# Side-chain replacements in a minibinder for a putative sensory transduction regulator

The target was a putative sensory transduction regulator from Actinomycetes, possibly one domain of the full protein.

Target sequence: MLVQRLRALVGLNGGRSSGMTGVPLPSPHRLGSALVAGTRFGSSASTLDETVVLPTTEFLQQVLDDHELRHFVDADGDLTVRWKNFSIYFFHYGKQREVLQARLYLDRRFEVESRAAVALALDDWNRTKLFPKAYTVLPDDGYVGICAEQCYDFEVGVTRAQLTYTIGVWIETLVRFATWVEEQVWVGEQ

Starting binder, 94 residues: SILDMEELGVDVEKMTLEEAKAEAKRMVEELYEKLKDKVGSDAEKAEKAREEALAKIDKSEEKEAAFHEVLIFLNRLRMMVEYAAKRAEREAAR

Here is the predicted structure of the unmutated complex.
């Protein structure tokens, strides 16, 4: 409930598109910032946190708390957020844990006969959307699963403000992908 | 249709970690016993899924992680039951 409303109010980062059209650098879209509702971009240049950070688990947990997203560490040690039909996991790679990956796993799986049709639908998503990257997986049980993910290497660090915003966008776009899948015809009971 | 933690009907806040892990294992066994005979040719896969769920519950260090494993297991089993029924329908139509 709250996550969906916050994402609608942020406008799916619509400011990115507006800023790319050659219009003078206005702020026609109020930056819906990663902060909870009530924060305004207006004079927010003085409120942007330019402290350089790395994407630690503790930082991720703080961002999730600010969005009122319940989370836990799963059996494999990965930070996890659970929705009704899917989960998002956060993975760290690299010697400094500087590579952050957010991966969504859908609960729904498909028989092998559906693999080609599912893969083609995901290819169309990848062709027409900037992110996330979506793909099929073949776990040992012989069924076809669906994943989507975003990944970035924060080798030299990133401002706290940018990382906070990035995590929010990643979660939002992953949830949008999962919602899109639930609306597709192949998910129906054929 | 999938089941989330709310649909499991558990009050996680009232449990210790060991109580949650014991309850999660009990749920896995109960679900397995109710559904194992309905998975058709996937019986061996269902048994493997049960073993994996129990092992992951043992490894869990948070209560929510233990019940997360129950949900994963339930969804896998329900899917196997659904597709076993569809396979049986296709076989009968020949």
């Amino acid at each position: 409930m709250l996550v969906q409303r916050l994402r609608a109010l942020v406008g799916l980062n619509g400011g990115r598109s507006s800023g790319m059209t050659g219009v003078p650098l206005p702020s026609p879209h109020r930056l819906g910032s990663a902060l909870v509702a009530g924060t305004r971009f207006g004079s927010s240049a003085s409120t942007l946190d330019e402290t350089v950070v790395l994407p630690t688990t503790e930082f991720l947990q703080q961002v999730l708390d600010d969005h009122e997203l319940r989370h836990f560490v799963d059996a494999d040690g990965d930070l996890t957020v659970r929705w009704k039909n899917f989960s998002i996991y956060f993975f760290h790679y690299g010697k400094q844990r500087e590579v952050l990956q957010a991966r969504l796993y859908l609960d729904r799986r498909f028989e092998v006969e559906s693999r080609a049709a599912v893969a083609l639908a995901l290819d169309d998503w990848n062709r027409t959307k900037l992110f996330p990257k979506a793909y099929t997986v073949l776990p040992d049980d012989g069924y076809v699963g669906i994943c989507a993910e975003q990944c970035y290497d924060f080798e030299v660090g990133v401002t706290r403000a940018q990382l906070t915003y990035t995590i929010g966008v990643w979660i939002e776009t992953l949830v949008r992908f999962a919602t899109w899948v639930e609306e597709q015809v192949w998910v129906g009971e054929q | 249709s999938i089941l989330d933690m709310e649909e499991l009907g558990v009050d996680v806040e009232k449990m210790t970690l060991e109580e949650a892990k014991a309850e999660a294992k009990r749920m896995v066994e109960e679900l397995y016993e109710k559904l194992k005979d309905k998975v058709g040719s996937d019986a061996e896969k269902a048994e493997k899924a049960r073993e994996e769920a129990l092992a992951k519950i043992d490894k869990s260090e948070e209560k929510e992680a233990a019940f997360h494993e129950v949900l994963i297991f339930l969804n896998r089993l329900r899917m196997m039951v659904e597709y076993a029924a569809k396979r049986a329908e296709r076989e009968a139509a020949r």

The site on the target comprised strands bearing Phe72, Arg82 and Tyr89, together with loops that included Asp107 to Glu111 and Asp140 to Tyr143. The binder met it mainly through its third helix, with further contacts from its second helix and loops. All structures and binding changes here were predicted by computer, not measured. Each trial was compared with the parent sequence, meaning the best design up to that point.

Trial 1. K45R/M80K replaced Lys45, which hydrogen-bonded to the backbone of target Asp141, and Met80, which lay against target Tyr143. Adding the pair was predicted to weaken binding. Lys80 formed a salt bridge with Asp141 but left Tyr143, Arg45 lacked the backbone bond, and the binder shifted. The new charge pair apparently did not repay these losses.

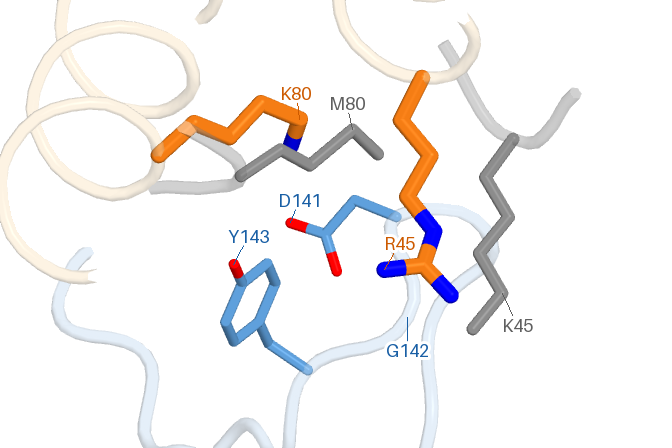
K45R/M80K near target Asp141 and Tyr143, with old side chains gray, new ones orange and target residues blue. Here and below, any dashes link polar atoms that lie close in one sampled model; only those that persist from model to model count as bonds in the text.

Trial 2. S1Q/E64D changed Ser1, which had no steady target contact, and Glu64, which rested on target Phe72 from the third helix. The pair likely made a tighter binder, and it became the parent sequence. Gln1 remained free, while Asp64 kept Phe72 and, in a shifted pose, joined binder Glu13 in forming salt bridges to target Arg70. Pairing acids with this arginine plausibly explained the gain, although neither replacement was tested alone.

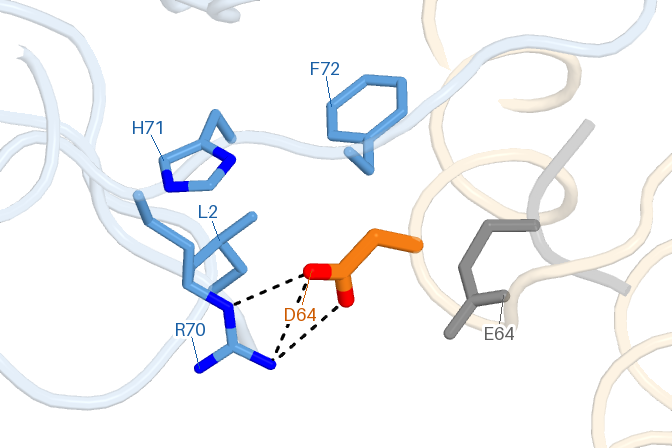
E64D beside target Arg70 and Phe72.

Trial 3. E62F/R76E altered loop residue Glu62, which contacted target Phe72 and hydrogen-bonded to the Val73 backbone, and Arg76, which lay between target Arg109 and Asp141. The combination was computed to be unfavorable for binding. Glu76 attracted Arg109 but now faced Asp141, trading one repulsion for another. Phe62 retained only packing on Val73, and the binder's salt bridges to Arg70 from Asp64 and to Arg108 from Glu82 disappeared.

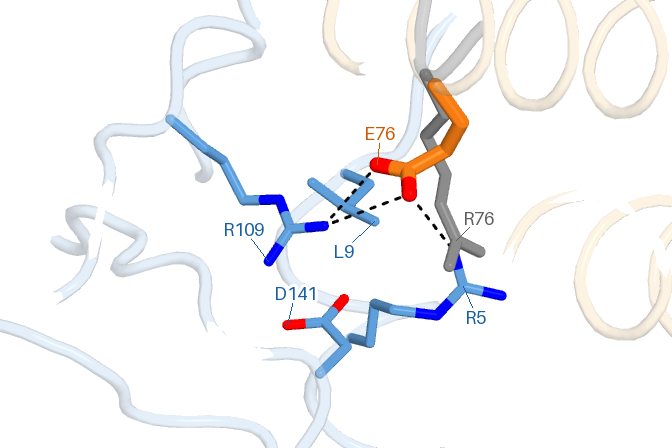
R76E near target Arg109 and Asp141, with the old binder laid onto the new pose.

Trial 4. L8Q/H68Y replaced Leu8, a loop residue without steady contacts, and His68, which sat on target Phe72 and Arg82 and hydrogen-bonded to Tyr89. Adding these was expected to make binding far weaker. Gln8 only grazed the target. Tyr68 also reached target Thr80 and Ser87, but the binder adopted a different pose, suggesting that the larger ring did not fit the original arrangement.

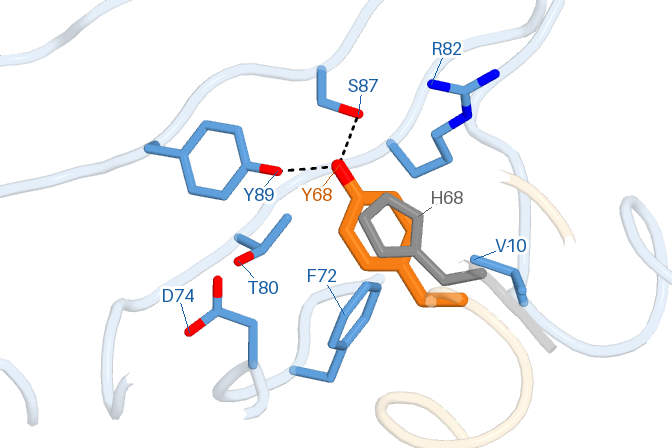
H68Y among target Phe72, Thr80, Arg82, Ser87 and Tyr89.

Trial 5. E62R/R87Y reversed the charge of Glu62, beside target Phe72 and Val73, and replaced Arg87, a third-helix partner of target Glu111. The result was likely a far looser binder. No reliable pose emerged, so its contacts were unknown. Loss of either the bond to the Val73 backbone or the salt bridge to Glu111 could have contributed.

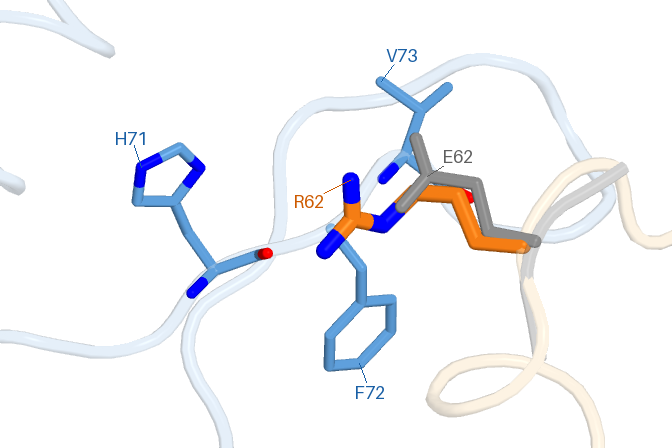
E62R near target Phe72 and Val73, laid onto the parent's pose.

Trial 6. S60M/E82K changed Ser60, which brushed target Ala75, and Glu82, which paired with target Arg108 while lying near Glu189. The pair was strongly unfavorable for predicted binding, and the binder could not be placed with confidence. A lysine facing Arg108 would turn attraction into repulsion, a possible cause, though Met60 could not be excluded.

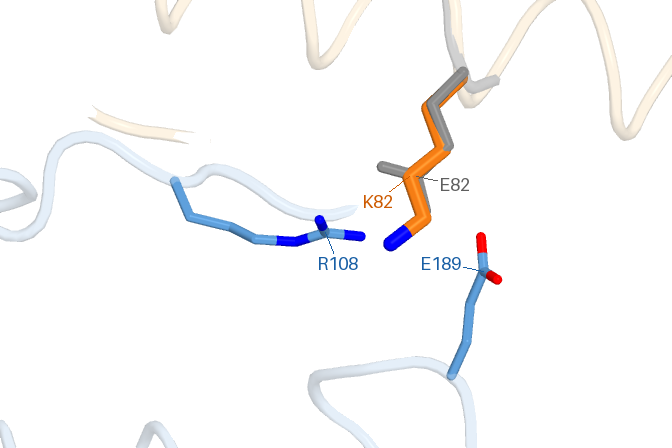
E82K near target Arg108 and Glu189, laid onto the parent's pose.

Trial 7. E6D/A65R altered Glu6, which only skimmed target Arg30, and Ala65, which nestled against target Phe72 and Asp74. Adding them was predicted to weaken binding greatly and left the pose uncertain. A space that suited a methyl group probably could not hold arginine, even with an aspartate nearby.

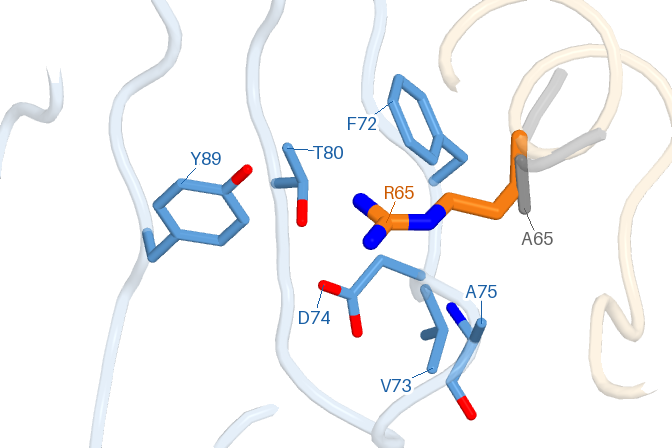
A65R against target Phe72 and Asp74, laid onto the parent's pose.

Trial 8. L71Y/R90Y put tyrosines in place of two third-helix residues: Leu71, which leaned on target Arg82, and Arg90, which paired with target Glu111. This likely made a much looser binder. With no dependable pose, the cause stayed unclear, although a rigid ring at position 71 may have crowded the target.

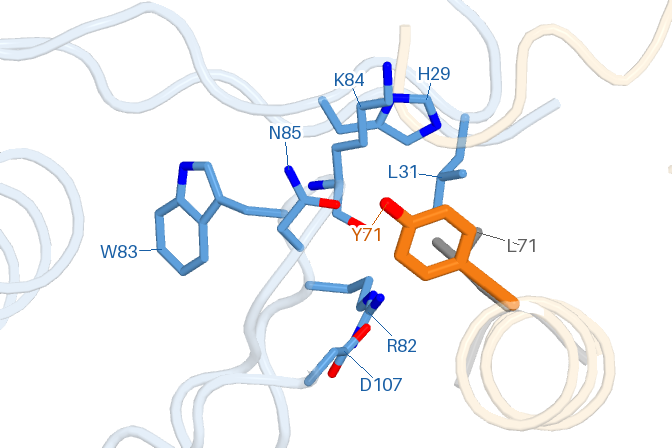
L71Y near target Arg82 and Lys84, laid onto the parent's pose.

Trial 9. L71M/M80Y replaced Leu71, on target Arg82, and Met80, on target Tyr143. The pair was computed to be favorable for binding and was carried into the parent sequence. Flexible Met71 reached both Arg82 and Lys84, while Tyr80 kept Tyr143 and hydrogen-bonded to Asp141. These additions, whose shares could not be separated, seemingly outweighed the salt bridges that binder Glu13 and Arg76 lost as the pose shifted.

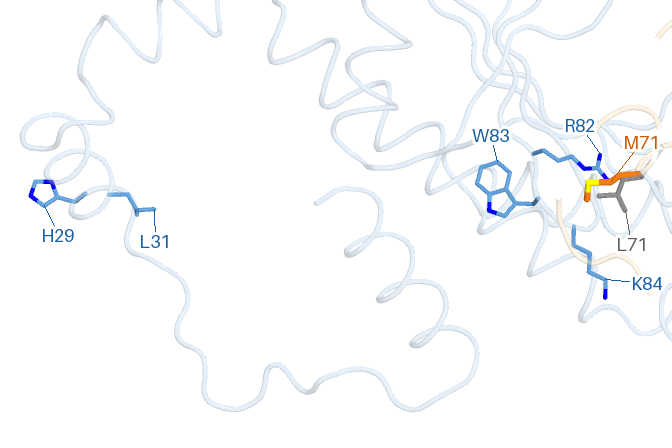
L71M beside target Arg82 and Lys84.

Trial 10. D4P/E30A changed Asp4, which grazed target Lys84, and Glu30, a first-helix residue with no steady contact. Adding them left predicted binding about the same. Pro4 settled on target Arg82, and the binder's first two residues also met the target, but these contacts from a terminal loop apparently added little.

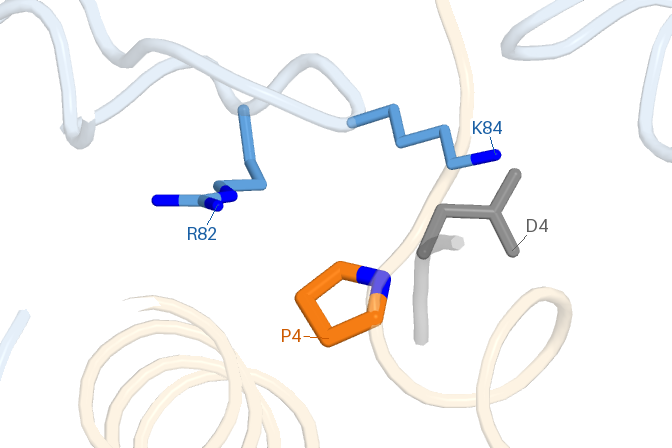
D4P near target Arg82 and Lys84.

Trial 11. L3M/R90L replaced Leu3, which had no lasting contact, and Arg90, the partner of target Glu111. The binder was likely neither tighter nor looser than the parent sequence. Neither new residue held the target, which suggested that this salt bridge near the end of the helix was dispensable.

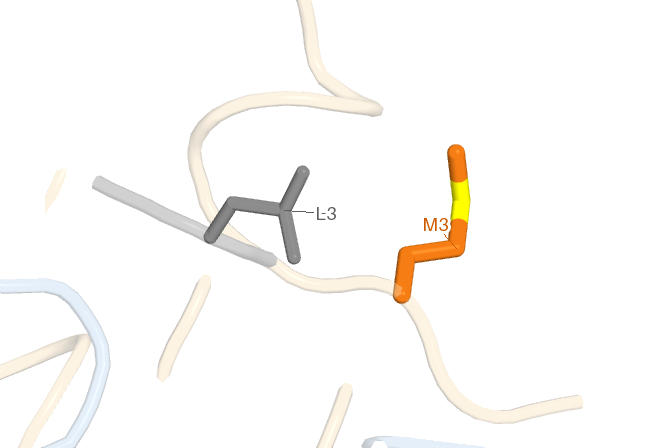
L3M, with the old binder laid onto the new pose and no target residue close enough to draw.

Trial 12. A65G/Y83F trimmed Ala65, on target Phe72 and Asp74, and Tyr83, which lay against Phe110, Glu111 and Tyr143 and hydrogen-bonded to Arg108 and the Arg109 backbone. The pair was highly unfavorable for modelled binding. Gly65 scarcely reached Phe72, and Phe83 preserved the packing but lost both bonds. Either loss might have been costly, and glycine also tends to destabilize helices.

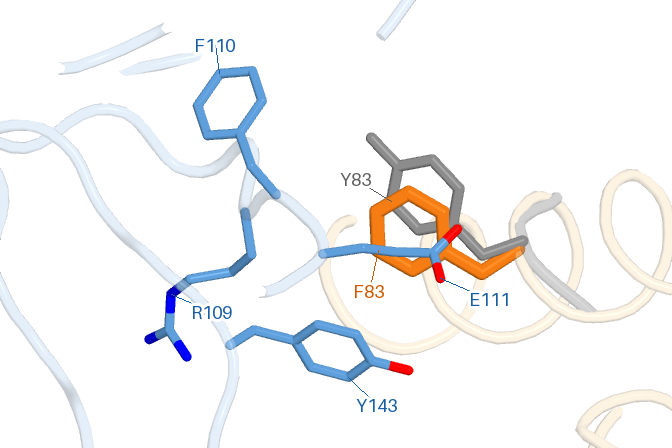
Y83F among target Arg109, Phe110, Glu111 and Tyr143, with the old binder laid onto the new pose.

Trial 13. D64Y/M71N altered Asp64, which contacted target Arg70 and Phe72, and Met71, which spanned target Arg82 and Lys84. Adding them was expected to make little difference to binding. Tyr64 exchanged the salt bridge for packing against Arg70 while keeping Phe72, and Asn71 hydrogen-bonded to Arg82. Both positions seemed to accept alternative chemistry, unless opposing effects cancelled.

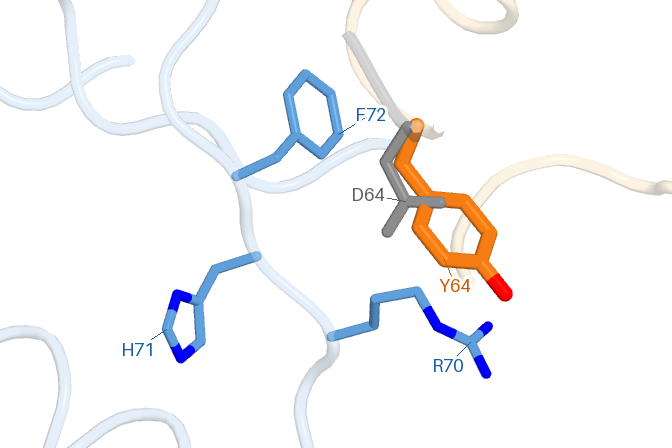
D64Y against target Arg70 and Phe72.

Trial 14. R76Y/Y83E replaced Arg76, which rested on target Arg109 despite their like charges, and Tyr83, which engaged the loop from Arg108 to Glu111. This likely made a far looser binder. Tyr76 hydrogen-bonded to Arg109, and Glu83 paired with Arg108. However, Glu83 also faced acidic Glu111 and lost both Phe110 and the backbone bond, again suggesting that tyrosine suited this position.

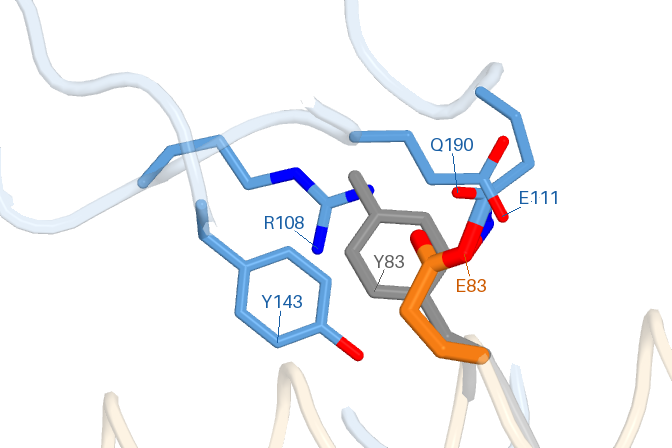
Y83E near target Arg108, Glu111 and Tyr143, with the old binder laid onto the new pose.

Trial 15. L3I/E62P changed the unengaged Leu3 and Glu62, which held target Phe72 and Val73. The pair was unfavorable for predicted binding. Ile3 stayed free, Pro62 kept only Phe72, and binder Lys56 and Lys59 lost their salt bridges to target Asp76. As with phenylalanine here, the bond to Val73 vanished and the pose shifted, so Glu62 may have helped position the binder.

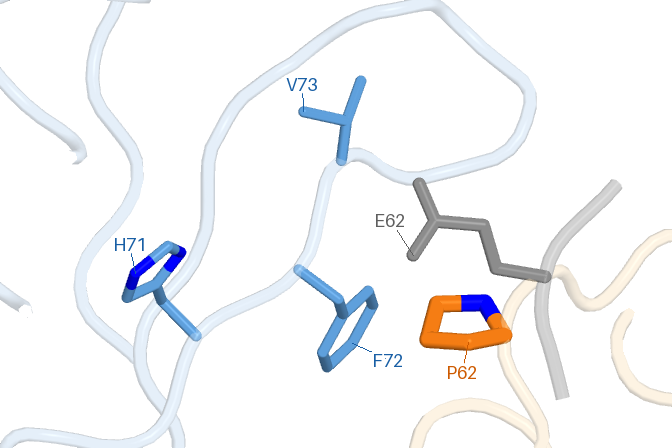
E62P beside target Phe72 and Val73.

Trial 16. L3Q/D42L replaced Leu3, still without steady contact, and loop residue Asp42, which lay against target Tyr143 and hydrogen-bonded to it. Adding these was predicted to make binding much weaker. Leu42 hardly reached Tyr143, and binder Tyr80 lost its bond to target Asp141. Since Gln3 also made no steady contact, disruption of this polar cluster was the likelier cause.

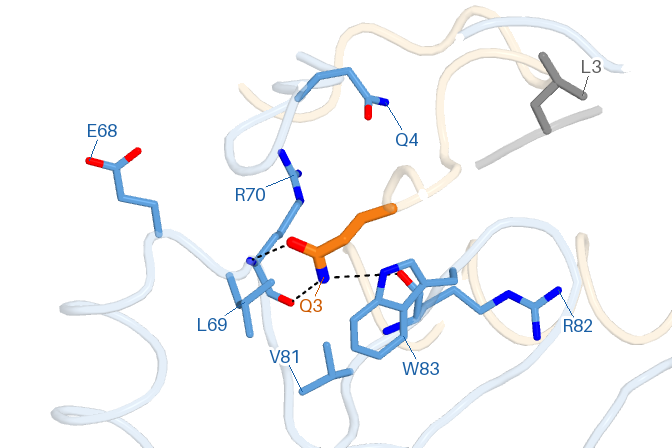
L3Q near target Leu69, Arg70 and Trp83, with the old binder laid onto the new pose.

The best design was that of trial 9, carrying S1Q/E64D/L71M/M80Y. Its interface was confidently modelled, and it was predicted to bind far better than the starting binder.

Final sequence: QILDMEELGVDVEKMTLEEAKAEAKRMVEELYEKLKDKVGSDAEKAEKAREEALAKIDKSEEKDAAFHEVMIFLNRLRMYVEYAAKRAEREAAR

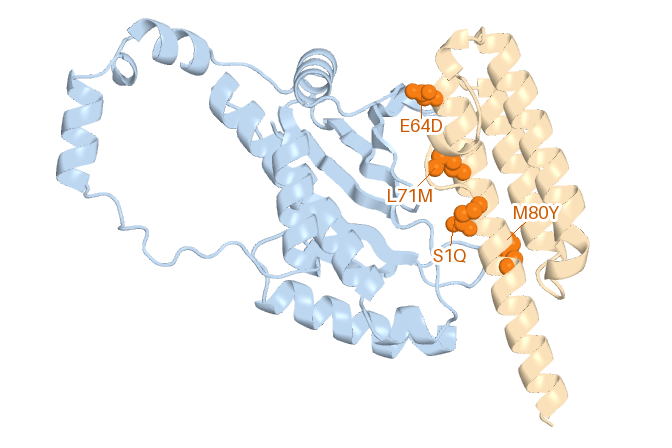
The final complex, with the target pale blue, the binder pale orange and side chains that differ from the start as orange spheres.

Because replacements came in pairs, preferences at single positions remained inferences. Around target Phe72, Val73 and Tyr89, the predictions favored a binder with glutamate at 62, a small alanine at 65 and histidine at 68. At the target's loops from Arg108 to Glu111 and Asp141 to Tyr143, they favored packing combined with hydrogen bonding, supplied by binder Asp42, Lys45, Tyr80 and Tyr83, along with an acid at 82 facing Arg108. There was more latitude at binder position 64 (aspartate or tyrosine), position 71 (methionine or asparagine), position 90 and the amino terminus.

The predictions disfavored bulky side chains at 65, 68 and possibly 71, glycine at 65, a positive charge facing Arg108, and loss of the hydrogen-bonding groups at 42, 62 or 83. A new salt bridge was not enough when it came at the expense of established packing or bonds to the target's backbone.